The target was a YolD-like family protein from Staphylococcus.

Target sequence: MIPEQYERINAFIENQNKITMPSLSDDQFNILNRRLIEKYTTHQLAMISYFRNGTIHSIAAYIKRIDTLKRYITISNENGSQTMKLKFAVLCYIE

Starting binder sequence: NNESAEERFLREVYEDLMRRVGRLAREGKMRKARRLRRVAEELKRTRNPLAAGFKAHEVFMSPQ

Computed backbone of the complex, before any changes:
């Protein structure tokens, strides 16, 4: 085993007390995309699960913006008084 | 023809990307224009803004 591969394996082991962002399967990624567009274009409340600080969080919110180039969405509460940006990379699933 | 809200959203994103490609080409930034065009084509092929966004990250972060 070359030193670089050993170091990567050890770093993985040492971080097991925090989860890492699970890789999405192709099916999960396609479902995520469909739900994102659906909730955005129909202006419906979505349950959004996202990865932050080593854990998966869920929030009920409206999707107000999808920025493809900057790779984030903007979500808000019903009256728009609280807003939050989530990078594409942290999205896990949307219901 | 009647275009769904989802189809309209995807078309509008594609058109915005292609306007940006045109601006880059007019500025003589041909490598960037070609890279951004690949992002627009990824969006068109997949109909998936998440995939297009990750393609943008890939093409602008690596030499080709």
């Amino acid at each position: 085993m070359i030193p670089e591969q050993y170091e990567r394996i050890n770093a993985f082991i040492e971080n097991q007390n925090k989860i890492t962002m699970p890789s999405l399967s192709d099916d999960q990624f396609n479902i995520l995309n469909r739900r994102l567009i659906e909730k955005y274009t129909t202006h419906q409340l979505a349950m959004i699960s996202y990865f932050r600080n080593g854990t998966i969080h869920s929030i009920a919110a409206y999707i107000k913006r999808i920025d493809t180039l900057k790779r984030y969405i903007t979500i808000s509460n019903e009256n728009g008084s609280q807003t939050m940006k989530l990078k594409f990379a942290v999205l896990c699933y949307i219901e | 023809n009647n275009e769904s809200a989802e189809e309209r959203f995807l078309r509008e994103v594609y058109e915005d990307l292609m306007r940006r490609v045109g601006r880059l080409a007019r500025e003589g930034k041909m490598r960037k224009a070609r890279r951004l065009r690949r992002v627009a084509e990824e969006l068109k092929r997949t109909r998936n803004p998440l995939a297009a966004g990750f393609k943008a990250h890939e093409v602008f972060m690596s030499p080709q």

Structures and outcomes alike were computed, so every comparison rests on prediction rather than an assay.

## Variant 1: L50D

Variant L50D had far lower predicted affinity than the starting design, the first incumbent. In binder helix 3, L50 had nestled among target F29, L32, N33, L36 and F88, whereas the aspartate variant could not be placed reliably. Burying a charge in this largely hydrophobic patch was probably too costly.

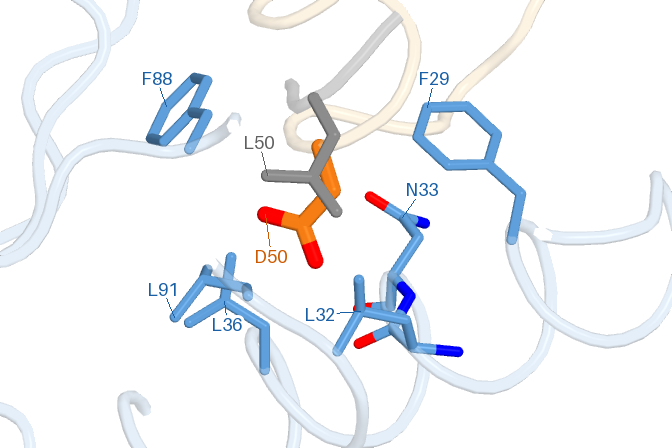
L50D overlaid on the incumbent's pose near target F29, L32, L36 and F88, with the old side chain gray, the new one orange and target residues blue. The close-ups each come from a single predicted structure, whose polar contacts are dashed; some don't hold up in repeat predictions, and the text doesn't count them.

## Variant 2: R47V/H57Q

With R47V/H57Q, the binder was predicted to bind far less avidly. Its loop residue R47 had made a backbone hydrogen bond to target N33, while H57 in helix 3 had packed against and hydrogen-bonded to target R71. No dependable complex emerged, and neither swap could be blamed alone.

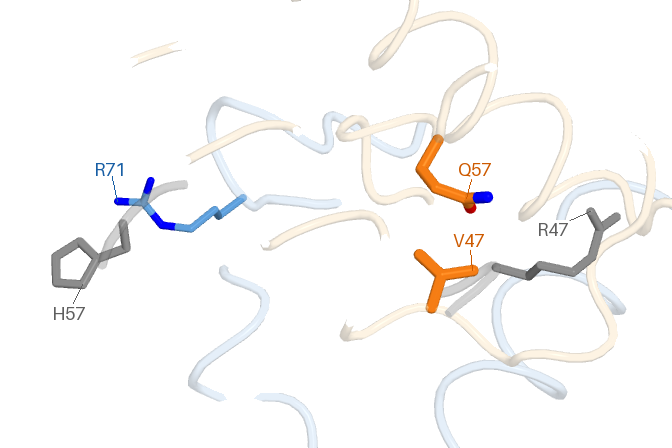
R47V/H57Q overlaid on the incumbent's pose, with target R71.

## Variant 3: A5N/F9I

Predicted affinity diminished sharply with A5N/F9I. In binder helix 1, A5 had only grazed target T41, but F9 had rested against target I37, Y40 and I66. Losing that broad aromatic contact plausibly explains the variant's uncertain placement, although the swaps were not separated.

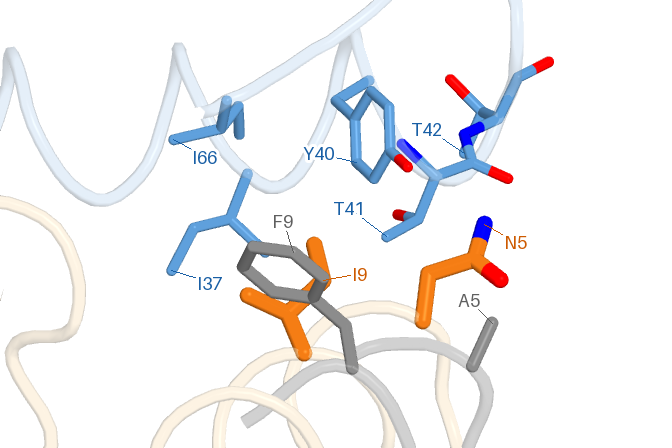
A5N/F9I superimposed on the earlier pose, near target I37, Y40, T41 and I66.

## Variant 4: P49K

P49K greatly underperformed the incumbent in the predictions. Binder P49, at the start of helix 3, had lain against target I37, and lysine left no credible binding arrangement. A long, charged side chain probably suited this nonpolar neighbour poorly.

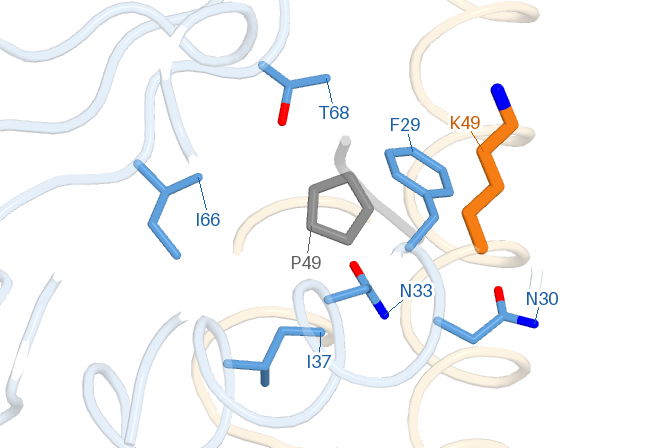
P49K overlaid on the incumbent's pose near target N33 and I37.

## Variant 5: L50Y

Variant L50Y showed much lower computed affinity than the incumbent. Tyrosine kept most of leucine's partners and hydrogen-bonded to the backbone of target F88, but lost target L36. Binder R47 also lost its bond to target N33. New contacts from binder A5 and V13 to target T41 and T68 did not compensate, suggesting that the patch fitted leucine better than a bulky, polar-tipped ring.

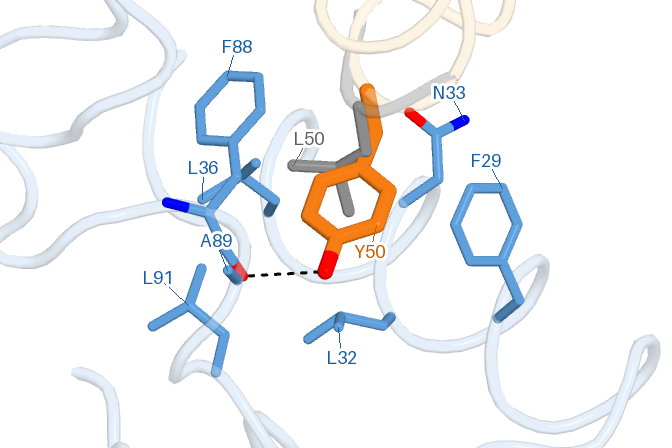
L50Y among target F29, L32, N33, L36 and F88.

## Variant 6: F54N/H57F

With F54N/H57F, the binder was expected to bind more avidly, and it became the incumbent. In helix 3, F54 had packed against target F29, F88 and A89, whereas N54 merely brushed F29, R71 and F88. Binder F57 lay against target R71 without histidine's hydrogen bond, perhaps benefiting from an aromatic ring's attraction to a cation.

Elsewhere, binder A5 and V13 gained packing against target T41 and T68, respectively, and binder N48 hydrogen-bonded to target N30. Neither swap could be credited alone.

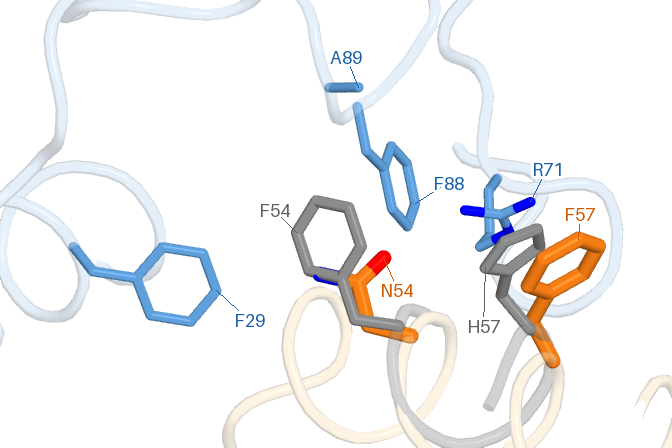
F54N/H57F beside target F29, R71, F88 and A89.

## Variant 7: E6L/V13H

Modelled affinity fell steeply from the new incumbent with E6L/V13H. In binder helix 1, E6 had contacted target I37, and V13 target T68, but the variant found no convincing position. Histidine may have crowded the interface, though the leucine could also have contributed.

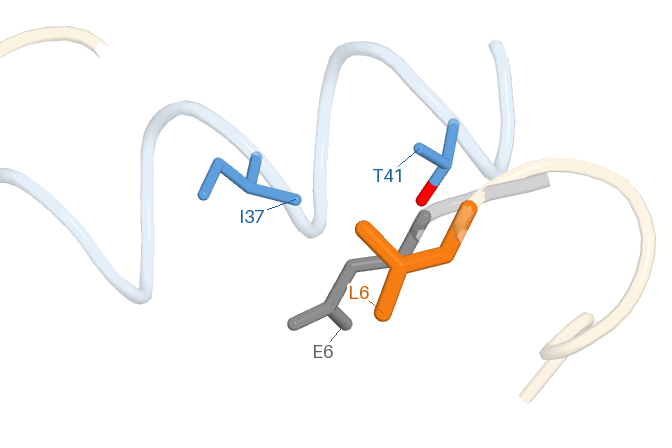
E6L beside target I37 and T41.

## Variant 8: E6D/P49R

The pair E6D/P49R ranked far below the incumbent in predicted binding. Both original binder residues had leaned on target I37, and no reliable complex remained. Arginine echoed the result with lysine at position 49, although shortening E6 may also have mattered.

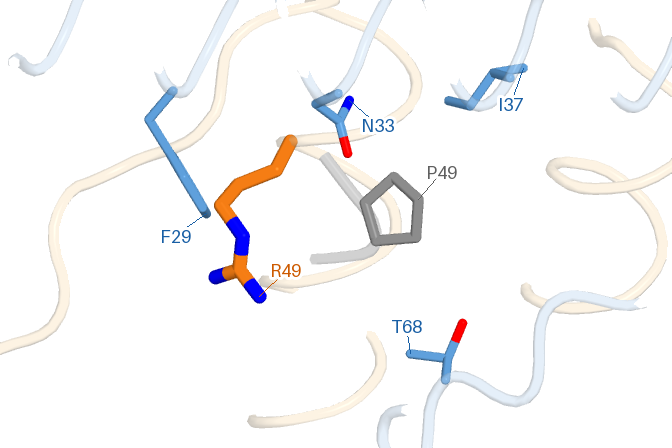
P49R superimposed on the earlier pose near target N33 and I37.

## Variant 9: R20Y

Variant R20Y had predicted affinity similar to the incumbent's and was not kept. At this helix 1 position, arginine and tyrosine both packed against target L69, so the contact apparently needed no positive charge.

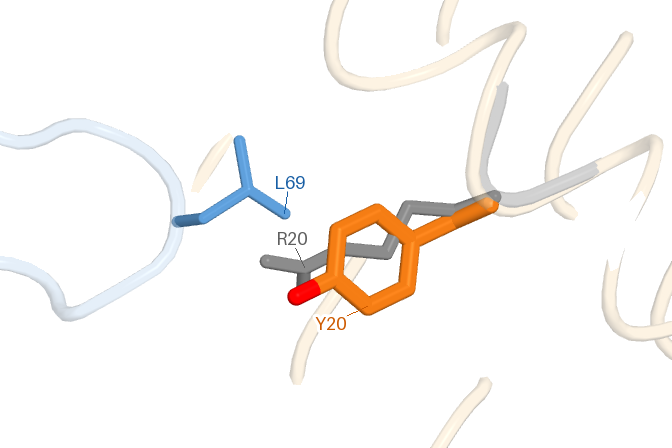
R20Y beside target L69.

## Variant 10: L17V/P49S

With L17V/P49S, the binder was modelled as binding much less avidly. Its L17, in helix 1, had met target L69, and its P49 target I37. The variant's placement was uncertain, possibly because both swaps reduced the nonpolar surface available for packing.

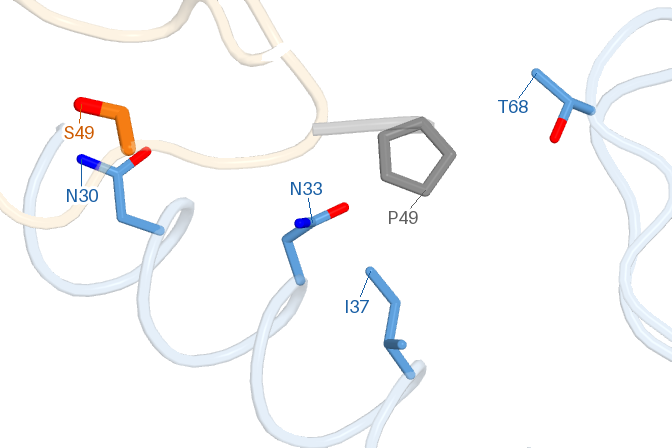
P49S overlaid on the incumbent's pose near target N33 and I37.

## Variant 11: R47L

Computed affinity was greatly diminished by R47L. In the incumbent, this binder loop residue only skimmed target I37, yet leucine left no trustworthy complex. The contacts did not explain so large a loss.

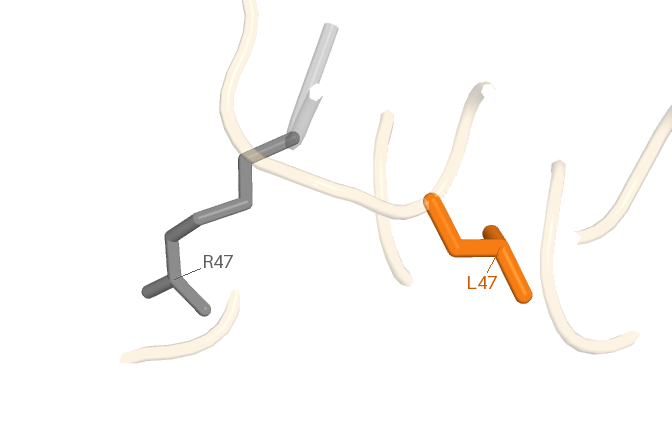
R47L overlaid on the incumbent's pose, with no target residue close enough to draw.

## Variant 12: R47T/A51V

R47T/A51V trailed the incumbent by a wide margin in the predictions. Binder T47 made a backbone hydrogen bond to target N33, and binder N54 gained a hydrogen bond to target R71. However, V51 in helix 3 lost alanine's contact with target F29, and binder L50 lost a backbone bond to target N33. The swaps may together have unseated the start of this helix.

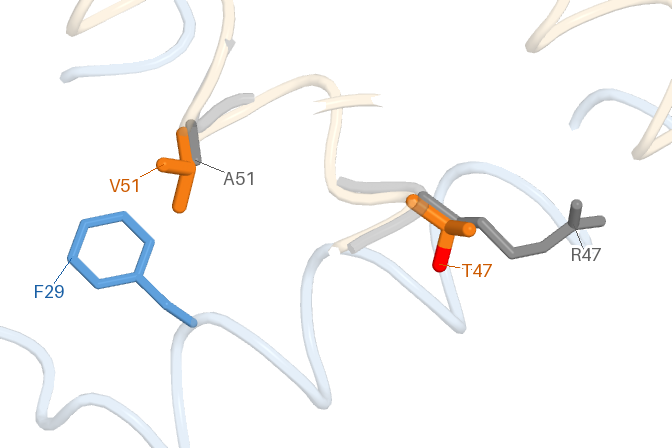
R47T/A51V with target F29.

## Variant 13: E6K

Variant E6K had about the same predicted affinity as the incumbent, which stayed in place. Lysine packed against target I37 as glutamate had, suggesting that the side chain's hydrocarbon stem mattered more than its charge.

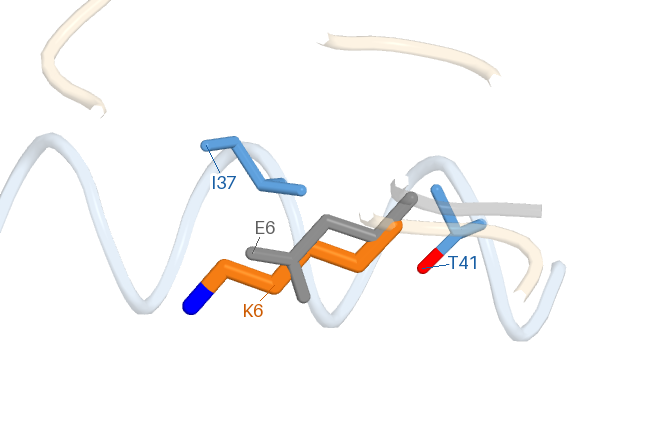
E6K beside target I37 and T41.

## Variant 14: G53W/F57Q

With G53W/F57Q, the binder was expected to hold the target far less avidly. In helix 3, G53 had lightly touched target T68 and R71, and F57 had packed against the latter. No reliable arrangement was found, which could reflect crowding by tryptophan, loss of the ring at position 57, or both.

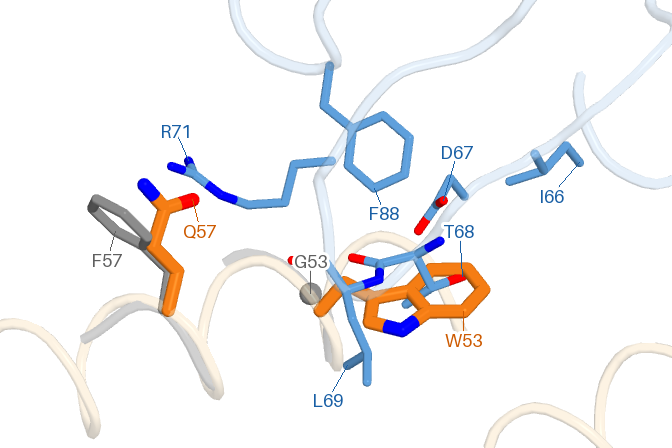
G53W/F57Q superimposed on the earlier pose near target T68, L69 and R71.

## Variant 15: A5D/A51L

Predicted affinity was retained with A5D/A51L, and neither swap was carried forward. Binder D5 still met target T41, and L51 still met target F29. Leucine's fit suggested that size alone did not explain valine's lost contact at position 51.

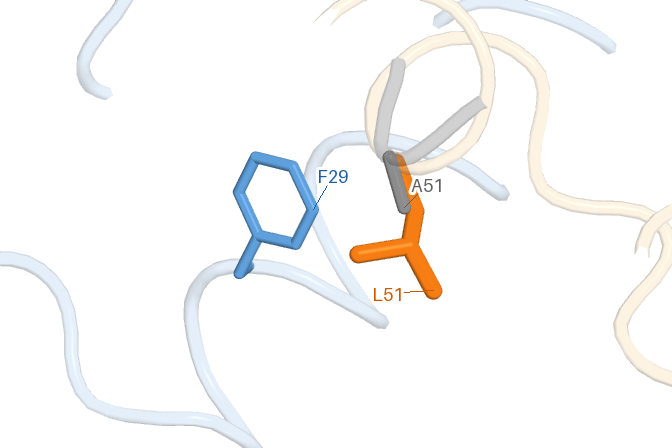
A51L beside target F29.

## Variant 16: A5L

A5L underperformed the incumbent in computed binding. Leucine packed against target T41, as alanine and aspartate had at this helix 1 position, so the contacts left the decline unexplained.

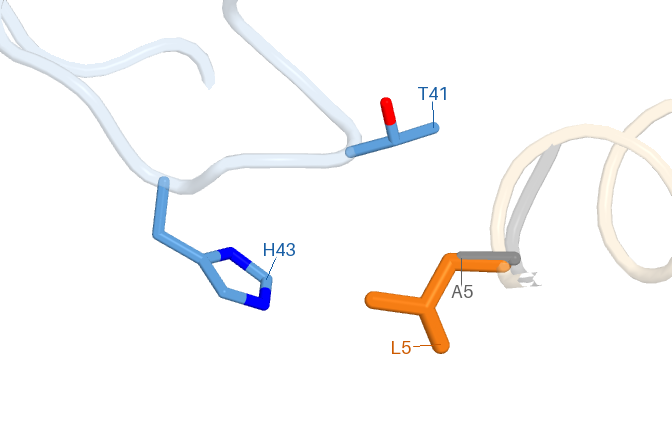
A5L beside target T41 and H43.

## Variant 17: R20E

Variant R20E had higher predicted affinity and became the incumbent, retaining F54N/H57F. Glutamate preserved the packing against target L69, while binder L17 lost its own contact there. Since neutral tyrosine had made little difference, the negative charge may have helped, perhaps by complementing target K70 and R71, although no salt bridge was seen.

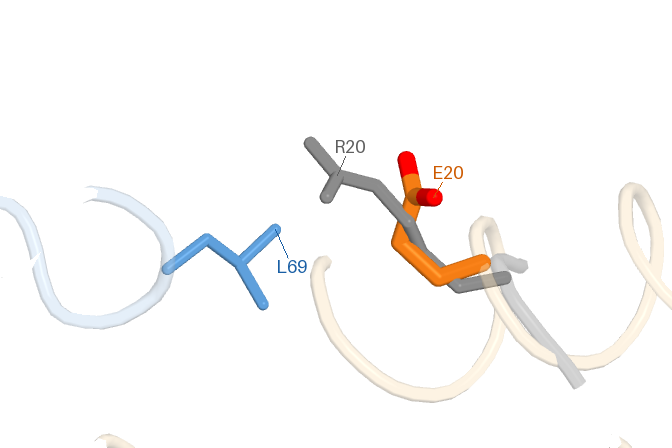
R20E beside target L69.

## Variant 18: P49V

With P49V, the binder was predicted to bind more avidly still, and the swap joined the incumbent. Valine kept the contact with target I37 and made a backbone hydrogen bond to target N33, while binder N48 and L50 lost their bonds to that residue. Unlike proline, valine has a backbone NH to donate. So do lysine, arginine and serine, however, so its compact nonpolar side chain probably mattered too.

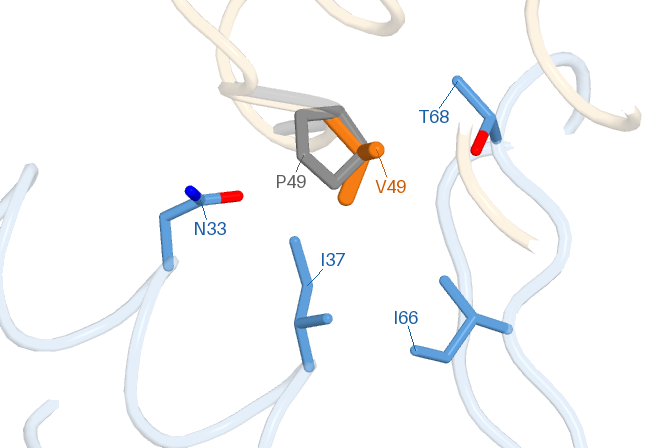
P49V near target N33, I37, I66 and T68.

## Variant 19: V49I

Modelled affinity held steady with V49I, and valine was kept. Isoleucine preserved the backbone bond to target N33 and the packing against I37, and also reached target F88, while binder F9 gained contact with target T41. The extra packing brought no evident benefit.

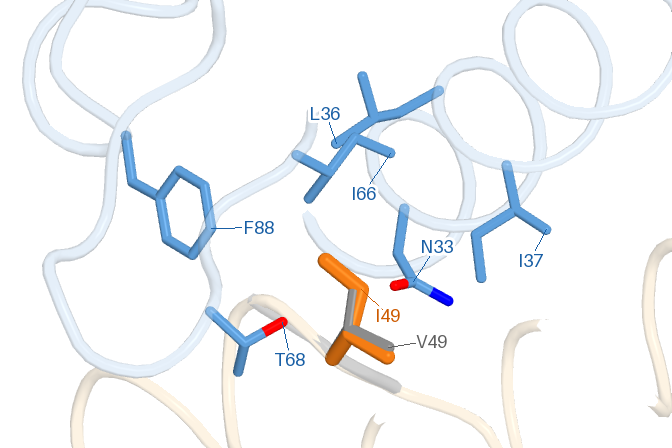
V49I near target N33, L36, I37 and F88.

## Preferences of the target

The best design carried R20E/P49V/F54N/H57F and ranked far above the start in predicted binding, with a confidently modelled interface.

Final binder sequence: NNESAEERFLREVYEDLMREVGRLAREGKMRKARRLRRVAEELKRTRNVLAAGNKAFEVFMSPQ

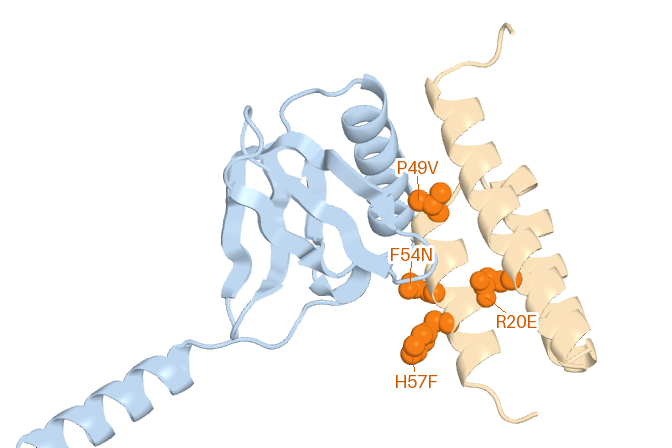
The final complex, with the target pale blue, the binder pale orange and the R20E/P49V/F54N/H57F side chains as orange spheres.

The predictions favored a hydrophobic centre on the binder: leucine at 50 against target F29, L32, L36 and F88, valine or isoleucine at 49 against target I37, and probably phenylalanine at 9 against target I37, Y40 and I66. Beside it, binder residues 47 to 49 hydrogen-bonded to target N30 and N33. Binder V13 met target T68, while F60 and position 20, best as glutamate, met target L69. Phenylalanine at 57, against target R71, was favored together with asparagine at 54, and position 6 accepted glutamate or lysine.

The predictions disfavored aspartate or tyrosine at binder position 50, lysine and probably arginine at 49, and leucine at 5 or 47. Glutamine at 57 also fared poorly, though only paired swaps tested it. Overall, side chains that fitted the existing nonpolar patches appeared to matter more than added bulk or extra contacts.